The target is a nuclease: MRESKIERDFCKYATKSGCIAYKFSSPARRGVPDRLIVCPNGVSFFIEFKNETGNLSVMQLREIQKLRDRGQRVYVCDHKGQAETILDLELTGAV

The starting minibinder is: MSKEEEFLLAFARLMKKHAKIAKELRIIRENADKGIDPEEVKRLKKENEKLRKELDEFFKKFPDLLSKESHELVVKEFDKTEKELNEAIAKQ

Predicted complex (target, then binder):
Amino acid sequence: MRESKIERDFCKYATKSGCIAYKFSSPARRGVPDRLIVCPNGVSFFIEFKNETGNLSVMQLREIQKLRDRGQRVYVCDHKGQAETILDLELTGAV
Amino acid sequence: MSKEEEFLLAFARLMKKHAKIAKELRIIRENADKGIDPEEVKRLKKENEKLRKELDEFFKKFPDLLSKESHELVVKEFDKTEKELNEAIAKQ
């Protein structure tokens, strides 16, 4: 499975920050997020990467909402800086 | 609830619990010069062993939903925590 440059770069940033980025096997087919990020401060969140021109399918949006309804934080990012900012906010507890 | 949703929620719960154990152990190790509470380390070891058994059952139920690379990361993280707990017990 091939991952985008944005996803690879974010995962390196997350690892340097002390986090682990777990990848799921069939994210696009079932609408599941790309990764679960688990951090040393005890927070975790799901993150989905899309390109600048990509839109989420109705199925993806519905699955994201189901996770959010169950107390999970789920983010959709289209560039590295956005994802890094989210991680920094999660690590400081600002979210 | 779909199979994928059940998988994602259960996996997030297991990893959150493990991260909490690892955090508590890190704090104990960082403060070891002030004394280690042996009952706290024993409690964390017992909790980690329970999570390891839950993880084994989890991977049997959901064998192909986590990438192979990330499956290896989970195992590595649990092995690291177990090693550090054993070291903390040995120093008591």

All structures and binding outcomes here are computed predictions, and none has been measured in the laboratory.

We first swap the binder's aspartate 64 to glycine, at a loop position that just grazes the target's Ser25. Would one anticipate weaker binding than with the starting design? Yes, predicted binding is far weaker, so the start remains the parent sequence. The variant finds no reliable placement on the target. So faint a contact hardly explains this, though glycine may leave this version of the loop too flexible.

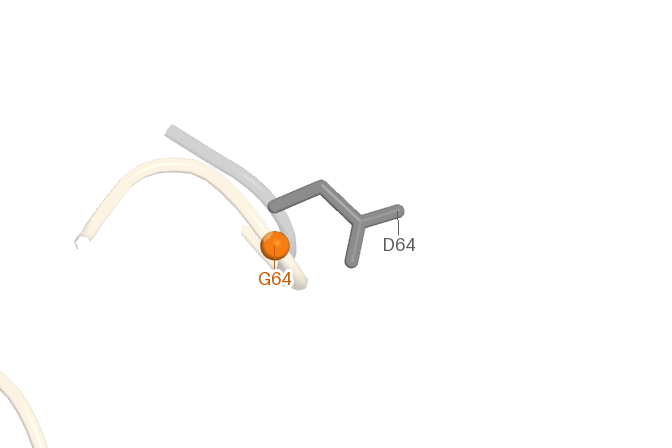
Aspartate 64 to glycine, with the old side chain gray and the new orange; target residues, blue in close-ups, are too distant to appear here. In every panel, a dashed line is a polar contact in that particular model; the description keeps to bonds found in a majority of the models.

Next door, binder Leu65 shares a backbone hydrogen bond with target Ser25. Is a colleague right to think that leucine 65 to methionine weakens binding? No, predicted binding is far stronger, and this variant becomes the parent sequence. Met65 keeps the bond and also rests against target Arg30, which gains a hydrogen bond from the backbone of binder Asp64. The long, flexible methionine probably suits the greasy stem of the arginine.

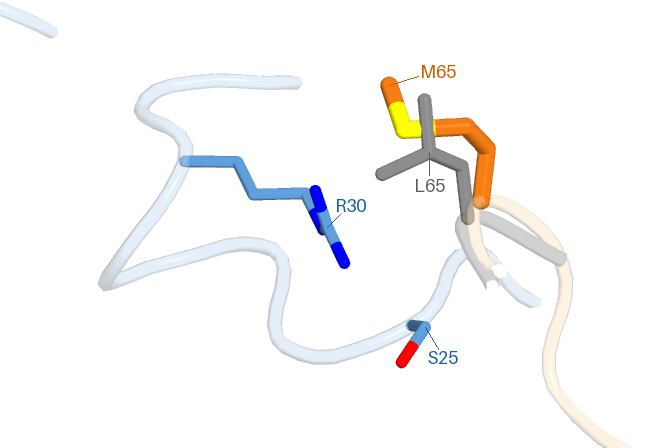
Leucine 65 to methionine, beside target Ser25 and Arg30.

Binder Ser2, in a loop, brushes target Glu63. In the first helix, Phe11 touches target Tyr22, Phe24 and Leu36, and Ala12 meets target Leu36 and Phe46. Does swapping serine 2, phenylalanine 11 and alanine 12 all to leucine make the binder less effective? Yes, much less, by prediction, and we keep the parent sequence. No dependable complex emerges. Losing a ring at 11 or crowding position 12 could each be responsible.

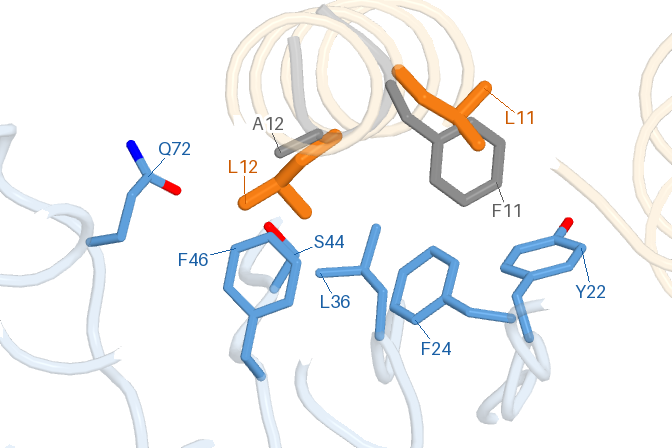
Alanine 12 and phenylalanine 11 to leucine, overlaid on the parent complex near target Tyr22, Phe24, Leu36 and Phe46.

In the binder's third helix, Ser70 touches target Tyr22 and Lys23, hydrogen bonding to the latter's backbone, while Glu77 lies against target Ile20. Where do serine 70 to threonine and glutamate 77 to lysine leave us? Far behind the parent sequence in predicted binding, so both are dropped. The docking becomes uncertain, perhaps because threonine's methyl group disturbs a close fit, perhaps because of the charge reversal.

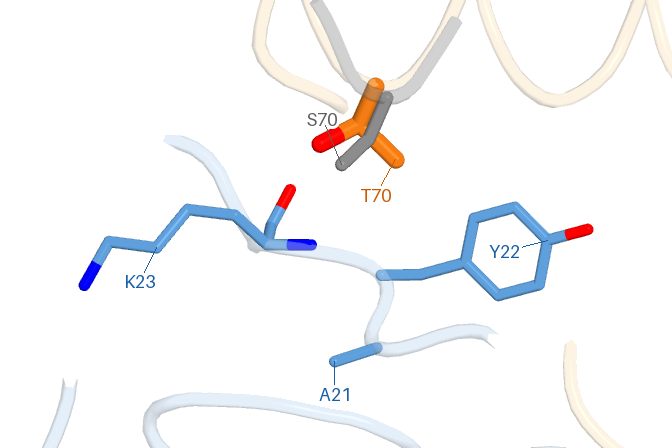
Serine 70 to threonine, overlaid on the parent complex by target Ala21, Tyr22 and Lys23.

Binder Phe7 leans on target Phe24, and binder Ser70 still sits against target Tyr22 and Lys23. True or false: phenylalanine 7 to tryptophan with serine 70 to tyrosine favors binding? False; the pair is predicted to disfavor it heavily, and the parent sequence stays. No trustworthy arrangement is found. Both swaps add bulk where there may be little room.

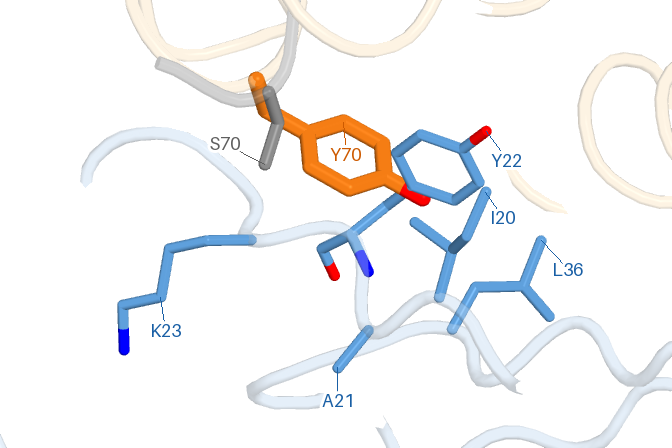
Serine 70 to tyrosine, superimposed on the parent complex among target Ile20, Tyr22, Lys23 and Leu36.

In the binder's loop, Leu66 contacts target Phe24, and Ser67 touches target Lys23 and hydrogen bonds to its backbone. Would one expect leucine 66 to tyrosine with serine 67 to glutamine to bind less well? Yes, much weaker binding is expected, and neither is kept. The binder cannot be placed with confidence. Larger side chains plausibly keep the two backbones from pairing.

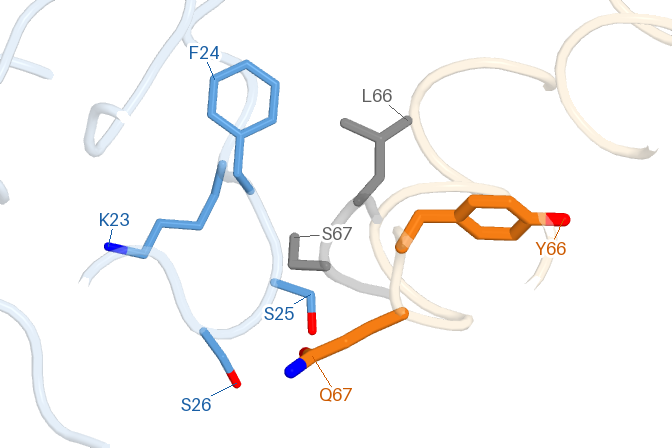
Leucine 66 to tyrosine and serine 67 to glutamine, overlaid on the parent complex along target Lys23, Phe24, Ser25 and Ser26.

Between them, binder Phe7 and Phe11 cover target Tyr22, Phe24 and Leu36. A colleague suspects that swapping phenylalanines 7 and 11 to tyrosine harms binding; do you agree? The prediction does, by a wide margin, so the parent sequence stands. No convincing interface forms. Burying hydroxyl groups on this oily patch may cost more than it returns, though we cannot separate the two swaps.

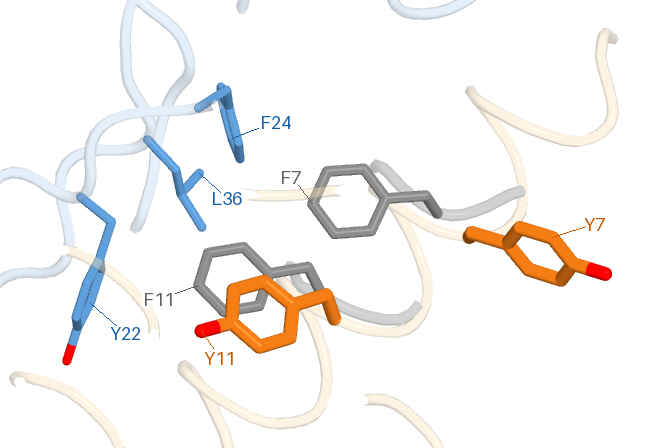
Phenylalanines 7 and 11 to tyrosine, set onto the parent complex with target Tyr22, Phe24 and Leu36.

The backbone of binder Asp64 bonds to target Arg30, and Leu73, in the binder's third helix, touches target Tyr22. Do aspartate 64 to serine and leucine 73 to isoleucine render the binder less effective? Yes, computed binding falls sharply, and both are discarded. The binding geometry is unresolved. Serine might alter the loop's shape, or isoleucine, branched close to the backbone, might fit the helix poorly.

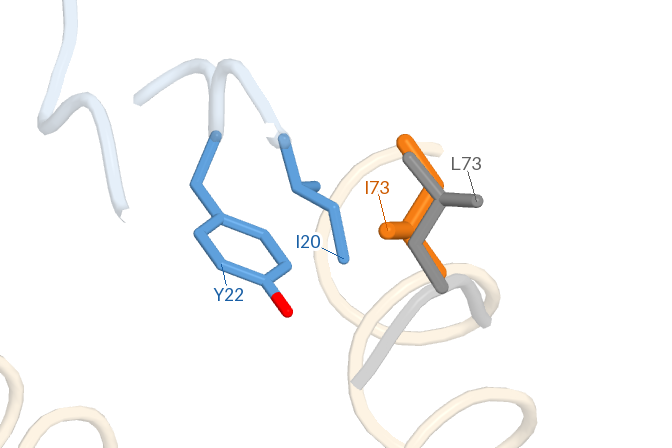
Leucine 73 to isoleucine, overlaid on the parent complex near target Ile20 and Tyr22.

Leu14, in the binder's first helix, has no lasting contact with the target. Where does the leucine 14 to isoleucine variant stand? Far behind the parent sequence in the prediction, so it is set aside. Ile14 makes no steady contact either. Binder Asp64 and Met65 let go of target Arg30, while binder Glu4 gains a salt bridge to target Arg29. Direct contacts offer no explanation; the binder's internal packing may have shifted.

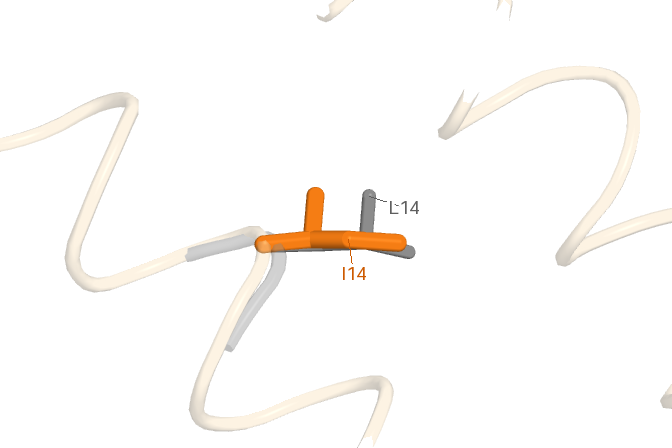
Leucine 14 to isoleucine, with no target residue near enough to draw.

Return to binder Leu66, which rests on target Phe24. True or false: leucine 66 to isoleucine favors binding? False; modelled binding is much poorer, and leucine stays. Ile66 makes a backbone hydrogen bond to target Ser25 but loses Phe24, and binder Asp64 and Met65 lose target Arg30. Since the two side chains are the same size, shape seems to be what matters.

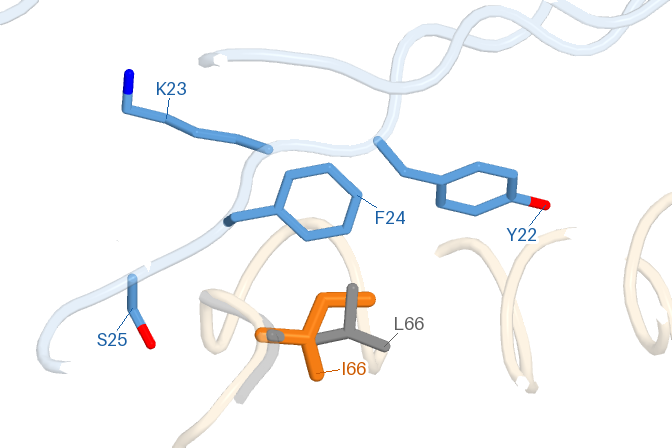
Leucine 66 to isoleucine, with target Tyr22, Lys23, Phe24 and Ser25.

Binder Leu8 reaches from the first helix in among target Phe24, Val32, Phe46, Glu63 and Leu67. Would leucine 8 to tyrosine be expected to raise or lower binding? Lower it greatly, says the prediction, and the parent sequence holds. The variant has no well-defined seat on the target. A rigid ring with a polar tip probably fits this largely hydrophobic pocket badly.

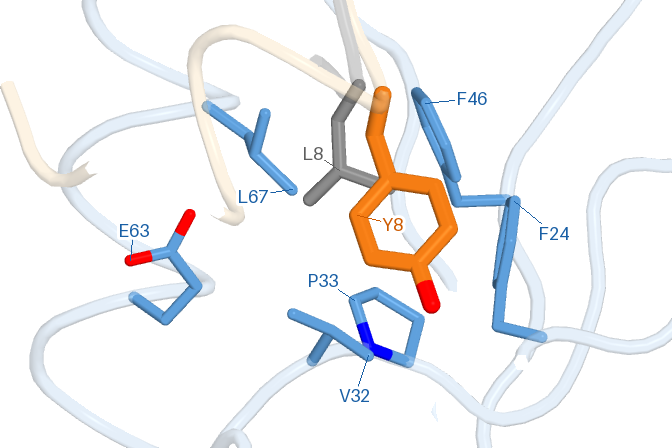
Leucine 8 to tyrosine, superimposed on the parent complex amid target Phe24, Val32, Phe46 and Leu67.

Now take glutamate 5 to isoleucine, aspartate 64 to glycine and valine 74 to alanine. Glu5, in the binder's first helix, touches target Lys66 and forms a salt bridge with target Arg70; binder Asp64 bonds to target Arg30; and Val74, in the third helix, meets target Tyr22. Would one anticipate weaker binding? No, better binding is predicted, and this is the new parent sequence.

Ile5 lies against target Glu63, Lys66 and Leu67, while Ala74 only skims Tyr22. The backbones of binder Gly64, Leu66 and Ser67 all bond to target Ser25. Nonpolar packing on the target's helix may outweigh the lost salt bridge, but no single swap can take the credit. Notice that glycine 64, so costly alone in the starting design, is tolerated in this company.

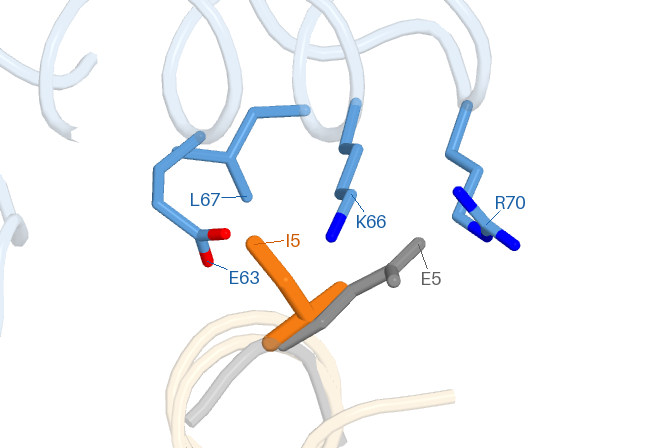
Glutamate 5 to isoleucine, with target Glu63, Lys66, Leu67 and Arg70.

Binder Ile5 now sits on that target helix, and binder Leu66 engages target Phe24 and Ser25. Is it true, as a colleague supposes, that isoleucine 5 to glutamate with leucine 66 to arginine binds more poorly? Yes, far more poorly in the prediction, so neither is carried forward. No credible complex results. Both swaps put charge where a hydrophobic group was packed; since earlier parents docked with Glu5, arginine is the likelier culprit.

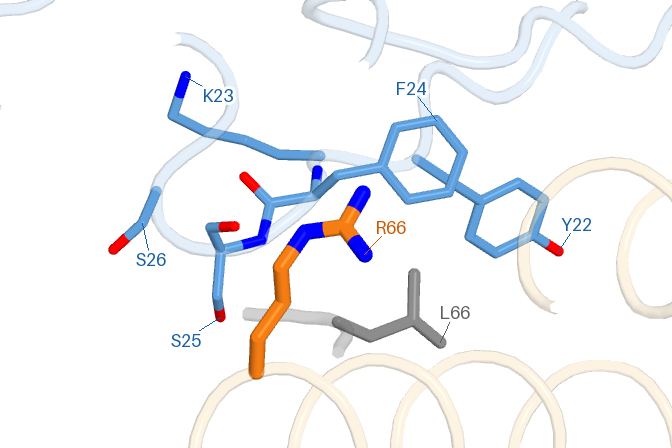
Leucine 66 to arginine, overlaid on the parent complex beside target Tyr22 through Ser26.

Binder Ser2 lightly brushes target Glu63, while binder Leu66 and Glu77 rest on target Phe24 and Ile20 respectively. Do serine 2 to lysine, leucine 66 to serine and glutamate 77 to phenylalanine make the binder less effective? Yes, predicted binding drops steeply, and the parent sequence is unchanged. The binder's position is left in doubt. Serine may be too small to cover Phe24, though the other swaps could contribute.

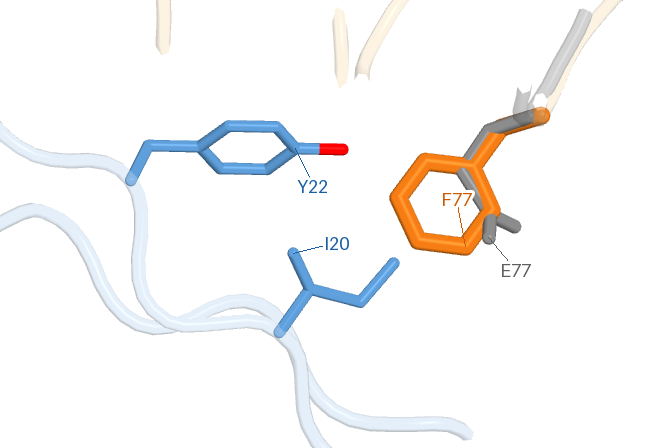
Glutamate 77 to phenylalanine, set onto the parent complex near target Ile20 and Tyr22.

Binder Phe7 and Leu8 both touch target Phe24, and Leu8 also reaches target Val32, Phe46 and Leu67. Where does phenylalanine 7 to tyrosine with leucine 8 to tryptophan stand? Far behind in computed binding, so we retain the parent sequence. Trp8 spreads to target Tyr22, Lys23, Arg35 and Leu36 and bonds to the backbone of Pro33, but leaves Leu67. Tyr7 has no stable contact, and binder Phe11 and Ala12 lose target Phe24 and Phe46 respectively. The large ring seems to win its contacts at its neighbors' expense.

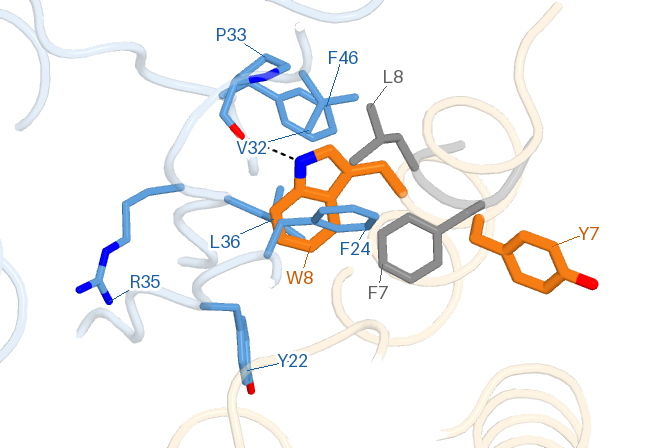
Leucine 8 to tryptophan and phenylalanine 7 to tyrosine, with target Phe24, Val32, Pro33, Leu36 and Phe46.

Lys16, in the binder's first helix, scarcely reaches target Gly42 and Ser44, and the backbone of binder Gly64 bonds to target Ser25. True or false: lysine 16 to arginine with glycine 64 to aspartate favors binding? True; predicted binding improves, and the variant becomes the parent sequence. Arg16 settles against target Val43 and Ser44, hydrogen bonding to the serine, and the Asp64 backbone bonds to both Ser25 and Arg30 of the target. Binder Glu4 also gains a salt bridge to Arg30. Arginine's broad, hydrogen-donating tip and a steadier loop may both help.

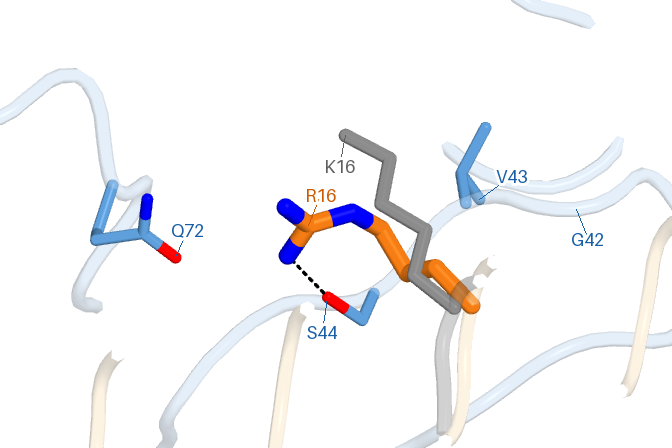
Lysine 16 to arginine, with target Gly42, Val43, Ser44 and Gln72.

A turn further along the helix, binder Ala19 makes glancing contact with target Val38, Cys39, Pro40 and Gly42. Would alanine 19 to tryptophan raise or lower binding? It is expected to lower it substantially, so alanine stays. No reliable docking is found, which suggests that the gap is too narrow for so large a ring.

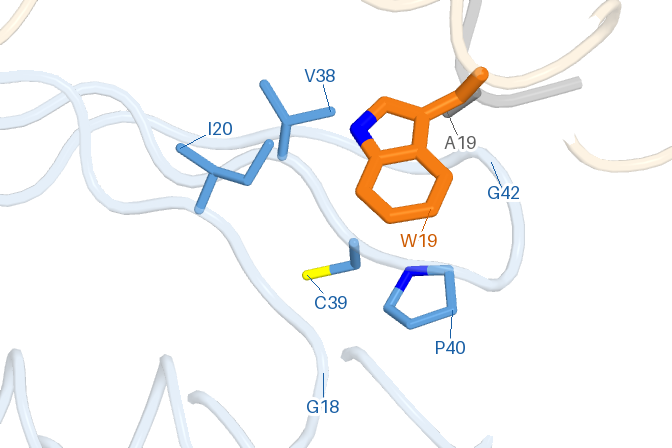
Alanine 19 to tryptophan, overlaid on the parent complex by target Val38, Cys39, Pro40 and Gly42.

The best design overall carries glutamate 5 to isoleucine, lysine 16 to arginine, leucine 65 to methionine and valine 74 to alanine. It has a confidently modelled interface and is predicted to bind far better than the start.

Its sequence is: MSKEIEFLLAFARLMRKHAKIAKELRIIRENADKGIDPEEVKRLKKENEKLRKELDEFFKKFPDMLSKESHELAVKEFDKTEKELNEAIAKQ

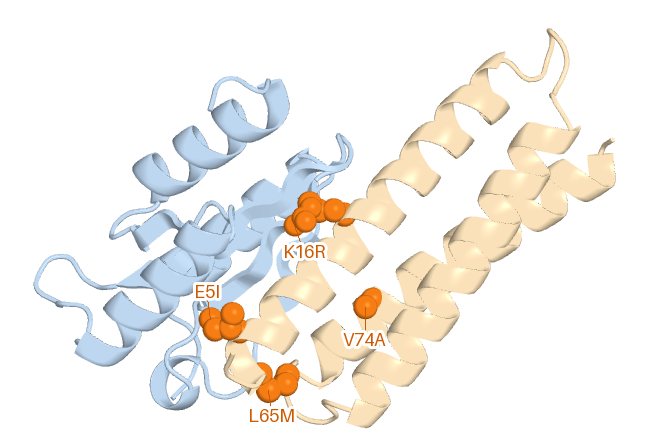
The final complex, with the target pale blue, the binder pale orange and the side chains that differ from the start as orange spheres.

What, then, does this target want? The predictions favor a closely fitted hydrophobic helix face, with binder Phe7, Leu8, Phe11 and a small Ala12 covering target Tyr22, Phe24, Val32, Leu36 and Phe46. On its flanks they favor isoleucine at binder position 5, against the target's helix, and arginine at 16, bonding to target Ser44, although each arrived alongside other swaps.

They also favor a binder loop whose backbone pairs with target Lys23 and Ser25. Here methionine at 65, reaching target Arg30, is the one gain traced to a single swap. Leucine at 66 covers target Phe24, small serines at 67 and 70 sit close to the target's strand, and aspartate at 64 appears the safer choice, with glycine's effect depending on context.

The predictions disfavor large aromatic rings at binder positions 8 and 19, every tested replacement of Leu66, and the combinations that alter Phe7, Phe11, Ser67, Ser70 or Glu77. Even leucine to isoleucine is best avoided at 66 and at 14, where the side chain has no steady contact with the target at all.